# Side-chain substitutions in a minibinder against a *Nocardioides* protein

The target is the glycosyl transferase family 28 C-terminal domain-containing protein from *Nocardioides*.

Target sequence: MSLTVMDPTWQPNASAQRQLAPRPQRTVGLRLGVLCNGLGNSTVFFDELVVQLMERGRFDSYVKVVKDSKSVPPTDEQWQQIRTADVVVTGFGGCGSCSTRSVRDALELEWSGIPAVYVGHQALQPAVAAISEISGHADYPQVLGDLNPPVAAWEDEAARELARHLAPAVFRRIFDESVLEDMALGLRVDREPVRTTSGAAS

Starting binder sequence: GEVTITYGGKEYEAPLPDEDEDDDDPLTEVFVYYKDINILIIFRYNSKTETFSDIQVYSRQPDKSLVLLQKIVN

The two are predicted to dock like this:
Amino acid sequence: MSLTVMDPTWQPNASAQRQLAPRPQRTVGLRLGVLCNGLGNSTVFFDELVVQLMERGRFDSYVKVVKDSKSVPPTDEQWQQIRTADVVVTGFGGCGSCSTRSVRDALELEWSGIPAVYVGHQALQPAVAAISEISGHADYPQVLGDLNPPVAAWEDEAARELARHLAPAVFRRIFDESVLEDMALGLRVDREPVRTTSGAAS
Amino acid sequence: GEVTITYGGKEYEAPLPDEDEDDDDPLTEVFVYYKDINILIIFRYNSKTETFSDIQVYSRQPDKSLVLLQKIVN
């Protein structure tokens, strides 16, 4: 099989580095998004993950999108739906192609200004890390589960138990450490967003 | 299988995902990175029709960011 790609004859005029989105500064009244790739019984995993994350009292609503095809991007309509969230969890990365696409979905959300969290199976960590590095974000965080593959064969309750197990780690990756510290101290949780200016050091 | 990709007057080979007769979803997104020229090619492969679509070409910059050079929707 062959694929021919012609060299572009133009120079791109966009030079801005793609950046990860800031984590939420507001700690109540957030809208949670989950972008499920549709692999096997991962929709049951995400149903329980939503329950666990919502029970923590920081989110007032959620949106769940299940992709039509596990190893390709969401449709334009599905992108519009998921972009109503303040933060999105993507996954479950349980195969080679669906895991790399799910982390790319998280990065594309990040580049559009929406913080994201990728969740997947630990066996796929190296492939996911490679795509993250190529995309300019080496060490992009992964929340990793260890329930025996294949994900497509998970029993419902096993998927729910994994979601309960991983929910604390997912929650900790939604917020910056300083925000998590404020929550742990029982401090006021309705902080105003911090304004970021271009060119700021560290 | 494999795909031969022609870019910049040169040929490169990349593996395609194995066909799985138990998987009704024929669509996969394939990432091919050419380190020597810092080009990332991303395309959709349909294993049922053996066709390619939604081809994206990125230049990986020295700061490790990706700049989209071309997008082909077929």

All structures and binding effects described here are predicted by computation rather than measured in the laboratory.

## Step 1. Position 52

Against the starting design, p.Phe52Ile likely ties on binding and is not retained. In binder strand 5, phenylalanine rests against target Met1 and Leu3, whereas the smaller isoleucine reaches only Met1. Binder Phe43, Glu50 and Lys64 also lose contacts, while binder Val57 meets target Val5, perhaps in partial compensation.

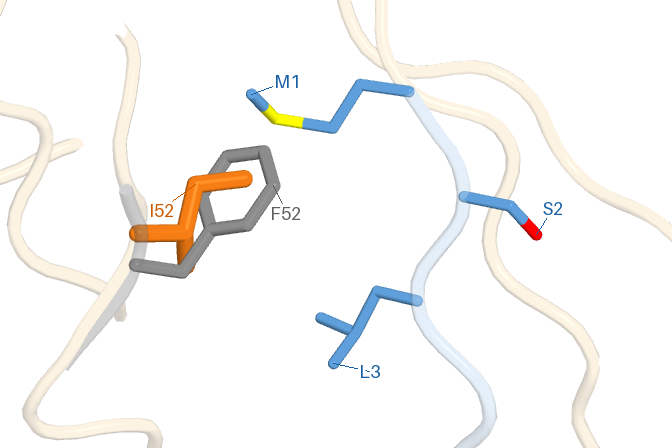
The p.Phe52Ile site, with the old side chain gray, the new one orange, and target Met1, Ser2 and Leu3 blue. Each close-up shows one of several predicted models, with close polar atoms joined by dashes; a bond that most other predictions lack is treated as absent in the text.

## Step 2. Position 2

Against the target, p.Glu2Thr makes for a better predicted binder, which becomes the running best. Both side chains, in strand 1, merely graze target Met1. Binder Val57 meets target Val5, but it also does so in step 1 without a net benefit, so the contacts leave the gain unexplained.

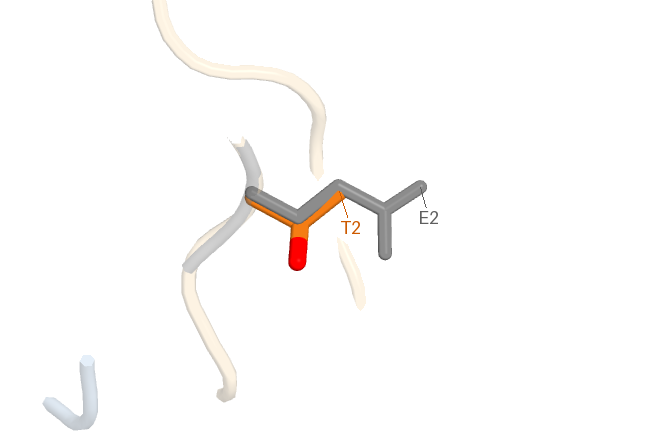
The p.Glu2Thr site, with no target residue close enough to draw.

## Step 3. Positions 27, 33, 44 and 45

The combination p.Leu27Glu + p.Tyr33Leu + p.Arg44Ile + p.Tyr45Arg merits attention because it is predicted to impair binding severely. Beforehand, binder Tyr33, Arg44 and Tyr45, in strands 3 and 4, lie against target Ile134, Val72 and Met1 respectively, while binder Leu27 is peripheral. The variant cannot be placed reliably. Disturbed nonpolar packing is a plausible cause, although no substitution is isolated.

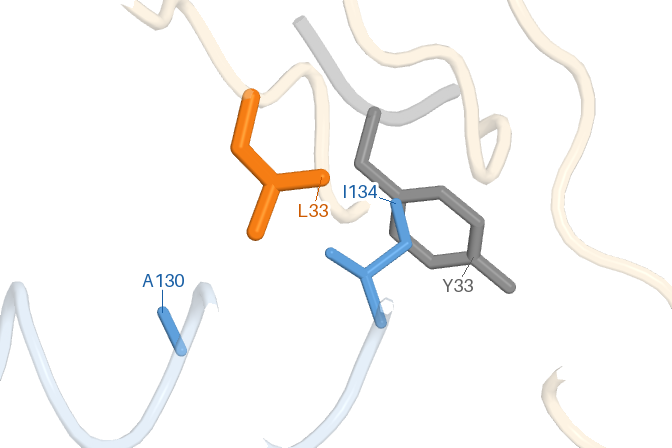
The p.Tyr33Leu site with target Ala130 and Ile134.

## Step 4. Position 23

Against the running best, p.Asp23Asn likely ties on binding and is set aside. The loop aspartate forms a salt bridge with target Lys70. The neutral amide instead touches target Lys70 and Cys95 and hydrogen-bonds to target Ser71 and Ser97. Binder Asp25 gains a salt bridge to that lysine, which may help balance the exchange.

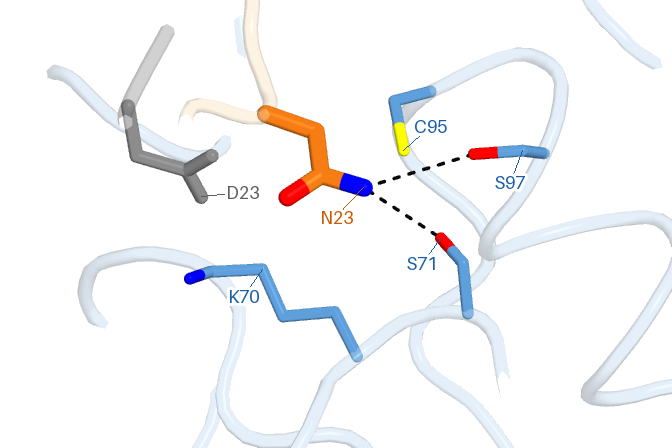
The p.Asp23Asn site with target Lys70, Ser71, Cys95 and Ser97, the old binder superposed on the new pose.

## Step 5. Positions 22, 64, 65 and 69

The set p.Asp22Glu + p.Lys64Gly + p.Ser65Asn + p.Leu69Ile makes for a better binder in the prediction and becomes the running best. In strand 7, binder Gly64 forms a backbone hydrogen bond with target Gly136, which the lysine only brushes. Binder Asn65 replaces a glancing contact with target Ser15 by meeting target Gln17 and hydrogen-bonding to the backbone of target Arg18. Binder position 69 moves from target Pro8 to Pro12, and loop position 22 remains unengaged. The added hydrogen bonds may explain the gain, but credit belongs to the group.

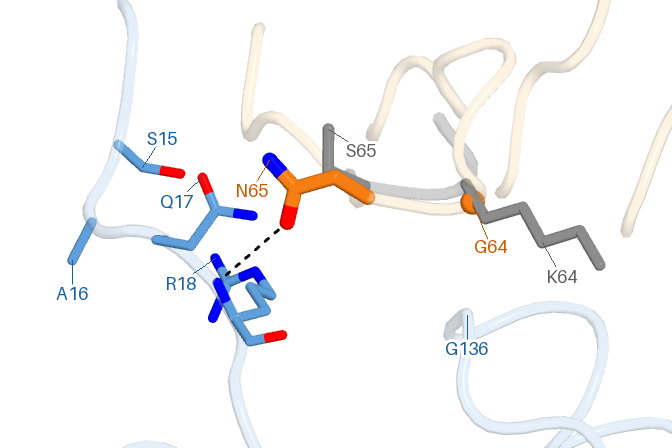
The p.Ser65Asn + p.Lys64Gly sites with target Ser15, Ala16, Gln17, Arg18 and Gly136.

## Step 6. Positions 23, 28, 50 and 55

The combination p.Asp23Phe + p.Thr28Met + p.Glu50Gly + p.Ile55Val is of interest because it is expected to weaken binding. Binder Phe23 trades the salt bridge to target Lys70 for packing against target Leu39, Lys70 and Ala152. Binder positions 28 and 50 largely release target Ser71 and Met1 respectively, while binder Val55 keeps target Leu3. The aromatic contacts apparently fail to offset these losses.

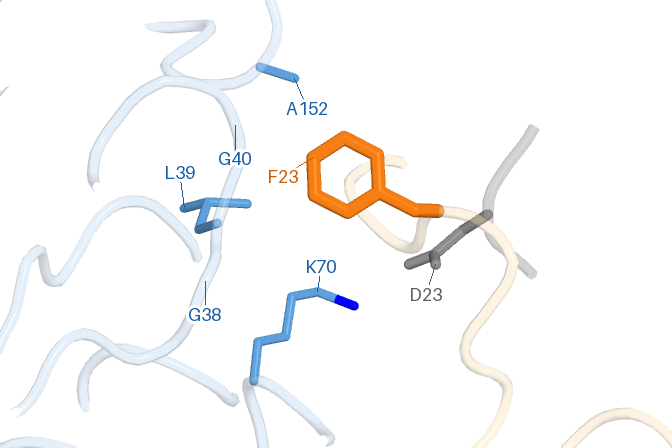
The p.Asp23Phe site with target Leu39, Lys70 and Ala152.

## Step 7. Positions 4, 27, 31 and 33

Against the running best, p.Thr4Gln + p.Leu27Ser + p.Phe31Leu + p.Tyr33Trp likely loses heavily on binding. Beforehand, binder Thr4 pairs its backbone with target Met1 and Leu3, binder Phe31 lies against target Thr100, Arg104 and Ile131, and binder Tyr33 meets target Ile134. No dependable complex emerges afterwards. Resizing both aromatic residues may spoil their fit to the target's helices, though the other substitutions could contribute.

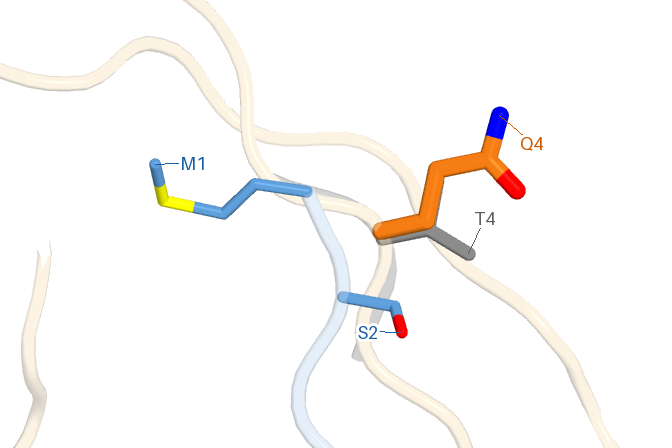
The p.Thr4Gln site with target Met1 and Ser2.

## Step 8. Positions 5, 67, 69 and 70

The set p.Ile5Leu + p.Val67Ala + p.Ile69Val + p.Gln70Met makes for a far worse predicted binder. Binder position 5 moves from target Leu3 to Val5 and Pro8, and binder Thr2 takes over backbone pairing with target Met1 and Leu3, suggesting that strand 1 slips in register. In strand 7, the shortened side chains at 67 and 69 leave target Pro12, while position 70 moves from target Met6 to Pro8.

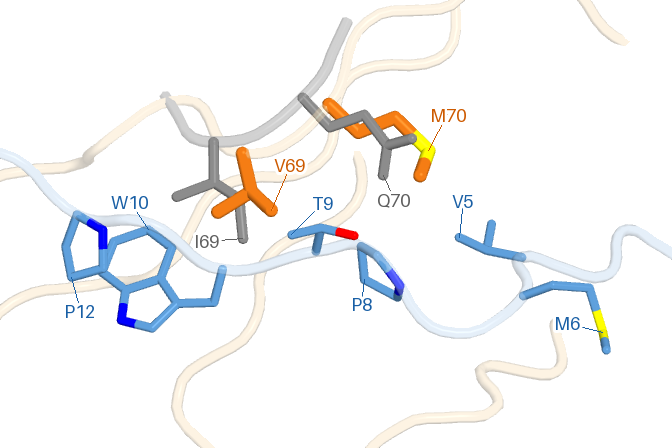
The p.Ile69Val + p.Gln70Met sites with target Met6, Pro8, Trp10 and Pro12.

## Step 9. Positions 7, 16, 23 and 52

The combination p.Tyr7Lys + p.Leu16Phe + p.Asp23Glu + p.Phe52Leu deserves a look because it greatly impairs computed binding. In the running best, binder Tyr7 covers target Val5 and Pro8, binder Phe52 covers target Met1 and Leu3, and binder Asp23 pairs with target Lys70. The variant's placement is uncertain. A charged lysine plausibly suits the valine and proline poorly, but it is not tested alone.

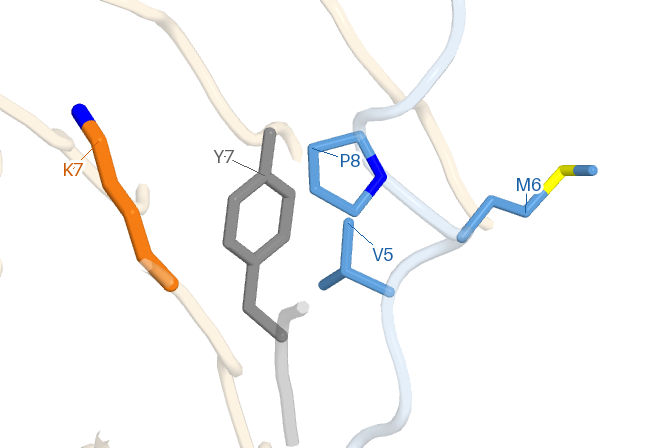
The p.Tyr7Lys site with target Val5, Met6 and Pro8, the variant superposed on the earlier design's pose.

## Step 10. Position 30

Against the running best, p.Val30Thr likely loses on binding. Neither side chain at this strand 3 position makes lasting contact with the target, so the interface offers no explanation. Replacing a methyl with a hydroxyl may unsettle the binder's own packing.

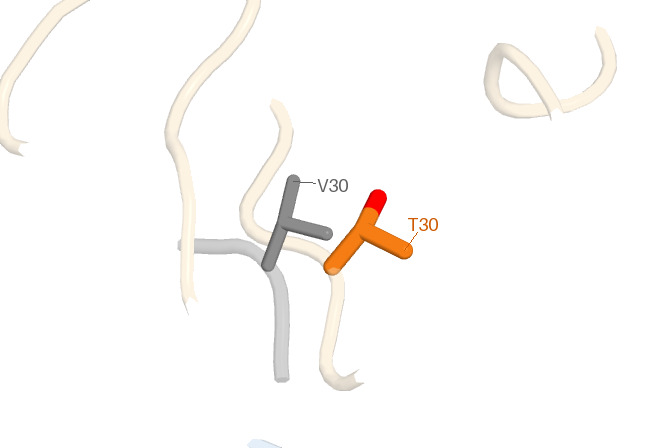
The p.Val30Thr site, with no target residue near enough to show.

## Step 11. Positions 23, 29, 58 and 72

The set p.Asp23Asn + p.Glu29Asp + p.Tyr58Phe + p.Ile72Glu makes for a far better predicted binder and becomes the running best. Binder Asn23 repeats its contacts from step 4, binder Asp25 again takes up the salt bridge to target Lys70, and binder Glu22 reaches target Pro150. In strand 3, the shorter Asp29 keeps the backbone bond to target Ser71 and the salt bridge to target Arg101, but now leans on target Val72 instead of Pro73. Binder Phe58 lacks the hydroxyl that bonds to target Arg104, and binder position 72 stays unengaged. Since p.Asp23Asn alone ties in an earlier design, the gain probably depends on its companions or on the changes from step 5.

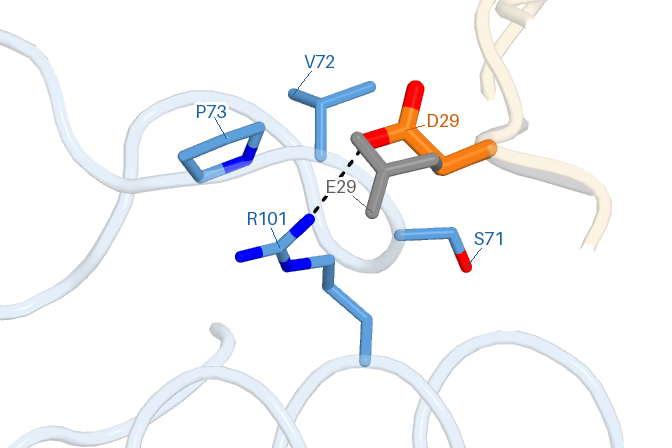
The p.Glu29Asp site with target Ser71, Val72, Pro73 and Arg101.

## Step 12. Positions 22, 24, 43 and 70

The combination p.Glu22Tyr + p.Asp24Glu + p.Phe43Tyr + p.Gln70Phe is informative because it weakens modelled binding. Binder Tyr22 preserves contact with target Pro150 and Ala152, as binder Tyr43 does with target Leu3. Binder Phe70 exchanges a hydrogen bond to the backbone of target Met6 for nonpolar contact with target Val5 and Met6. Binder Glu24 is unengaged and binder Asp25 loses its salt bridge to target Lys70, so forfeited polar interactions may underlie the decline.

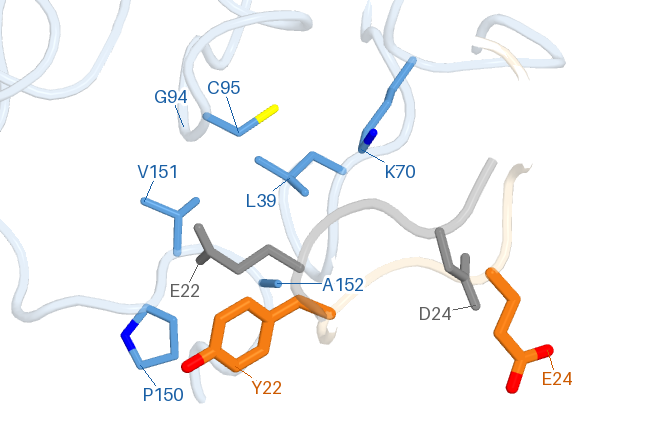
The p.Glu22Tyr + p.Asp24Glu sites with target Lys70, Pro150 and Ala152.

## Step 13. Position 5

Against the running best, p.Ile5Asn likely loses on binding by a wide margin. The isoleucine in strand 1 sits against target Leu3, whereas asparagine only skims target Thr100 in a shifted pose. Binder Thr4 also loses its backbone bonds to target Met1 and Leu3. Together with the slippage accompanying leucine in step 8, this suggests that strand pairing depends on a side chain that is both hydrophobic and β-branched.

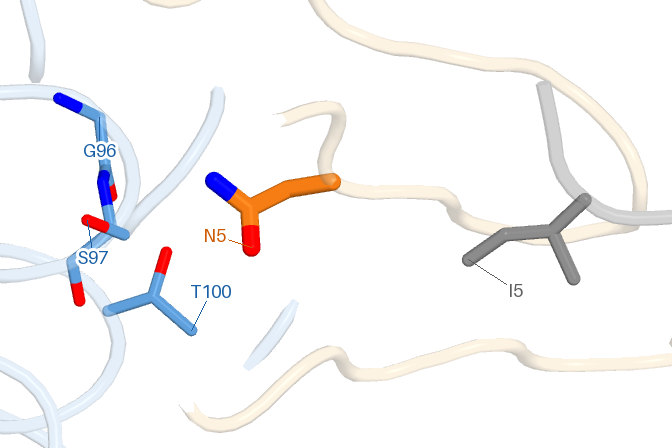
The p.Ile5Asn site with target Gly96, Ser97 and Thr100, the old binder superposed on the new pose.

## Step 14. Positions 28, 31, 43 and 68

The set p.Thr28Glu + p.Phe31Tyr + p.Phe43Trp + p.Leu68Val is expected to make a much poorer binder. Binder position 28 moves from target Ser71 to Ser97, binder Tyr31 keeps target Arg104 and Ile131 but loses Thr100, and binder Val68 makes only faint contacts. In strand 4, Trp43 gives up target Leu3, possibly because the indole is too bulky, and other contacts along the target's N-terminus also disappear.

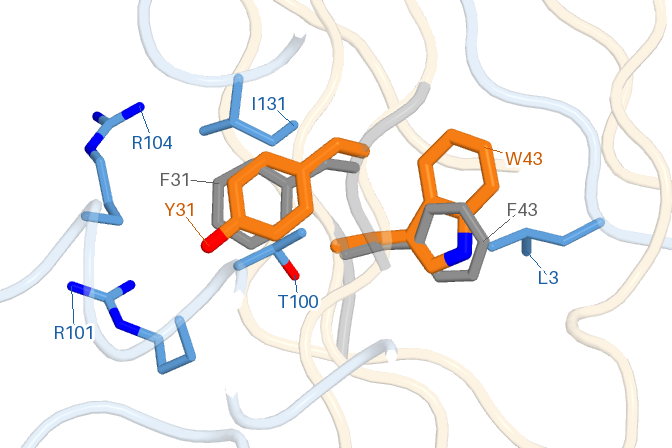
The p.Phe31Tyr + p.Phe43Trp sites with target Leu3, Thr100, Arg104 and Ile131.

## Step 15. Positions 7, 29, 43 and 50

The combination p.Tyr7Phe + p.Asp29Glu + p.Phe43Met + p.Glu50Phe warrants attention because it sharply reduces predicted binding. Binder Phe7 keeps target Val5 but exchanges Pro8 for Asp7, binder Met43 moves from target Leu3 to Met1, and binder Phe50 leaves target Met1. Binder Glu29 retains the bonds to target Ser71 and Arg101, so rearrangement around the target's N-terminus seems the likelier cause.

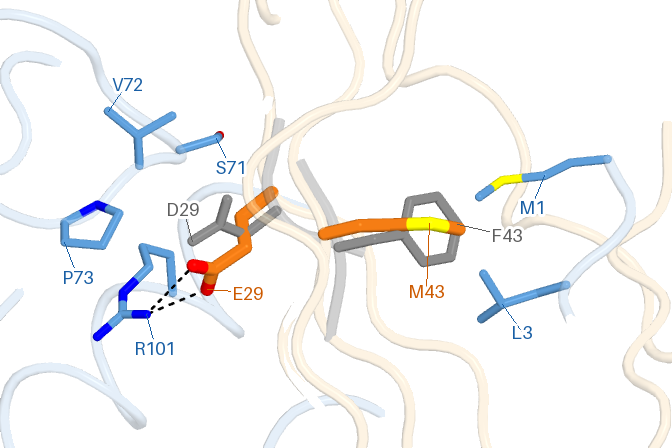
The p.Asp29Glu + p.Phe43Met sites with target Met1, Leu3, Ser71 and Arg101.

## Step 16. Position 25

Against the running best, p.Asp25Gly likely loses on binding. The loop aspartate hydrogen-bonds to target Ser69 and engages target Lys70 through both its backbone and its charge. Glycine keeps none of this, and binder Asn23 also releases that lysine, suggesting that the carboxylate anchors the surrounding loop.

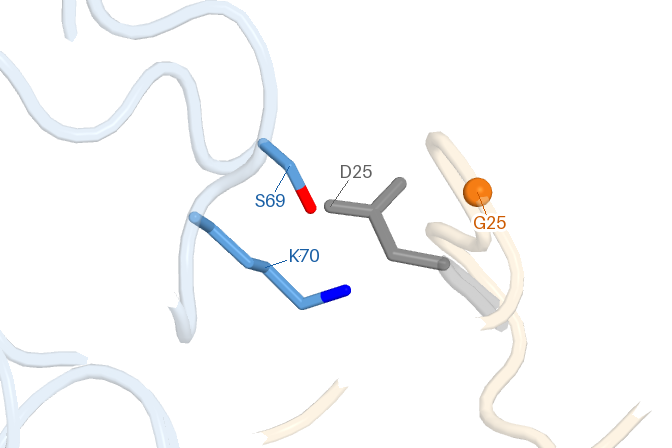
The p.Asp25Gly site with target Ser69 and Lys70.

## The resulting design and the target's preferences

The overall best is the design from step 11, predicted to bind far better than the starting binder and modelled with a confident interface. It carries p.Glu2Thr + p.Asp22Glu + p.Asp23Asn + p.Glu29Asp + p.Tyr58Phe + p.Lys64Gly + p.Ser65Asn + p.Leu69Ile + p.Ile72Glu.

Final binder sequence: GTVTITYGGKEYEAPLPDEDEENDDPLTDVFVYYKDINILIIFRYNSKTETFSDIQVFSRQPDGNLVLIQKEVN

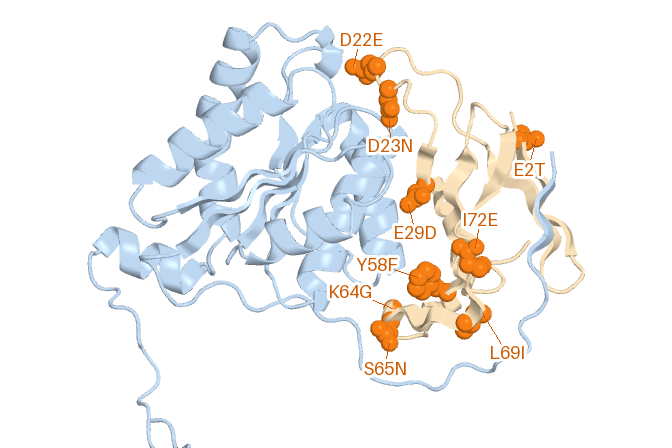
The final complex, with the target pale blue, the binder pale orange and side chains that differ from the start as orange spheres.

The predictions favor a binder strand that pairs with the target's N-terminus through the backbones of binder Thr4 and Thr6. Binder Ile5 supports it, with aromatic residues at positions 7, 43 and 45 meeting target Met1, Leu3, Val5 and Pro8, while binder position 52 tolerates isoleucine. Against the target's helices, the favored design keeps binder Phe31 and Tyr33, although the evidence for all these aromatic residues comes from grouped substitutions.

Around target Ser69 to Ser71 and Arg101, the predictions favor short polar side chains: an amide at binder position 23 and carboxylates at 25 and 29. Binder Gly64 and Asn65 belong to a favorable group that adds hydrogen bonds to the target's backbone. The predictions argue against polar residues at binder positions 5 and 30, against removing the side chain at 25 and, less certainly, against resizing the aromatic residues at 31, 33 and 43.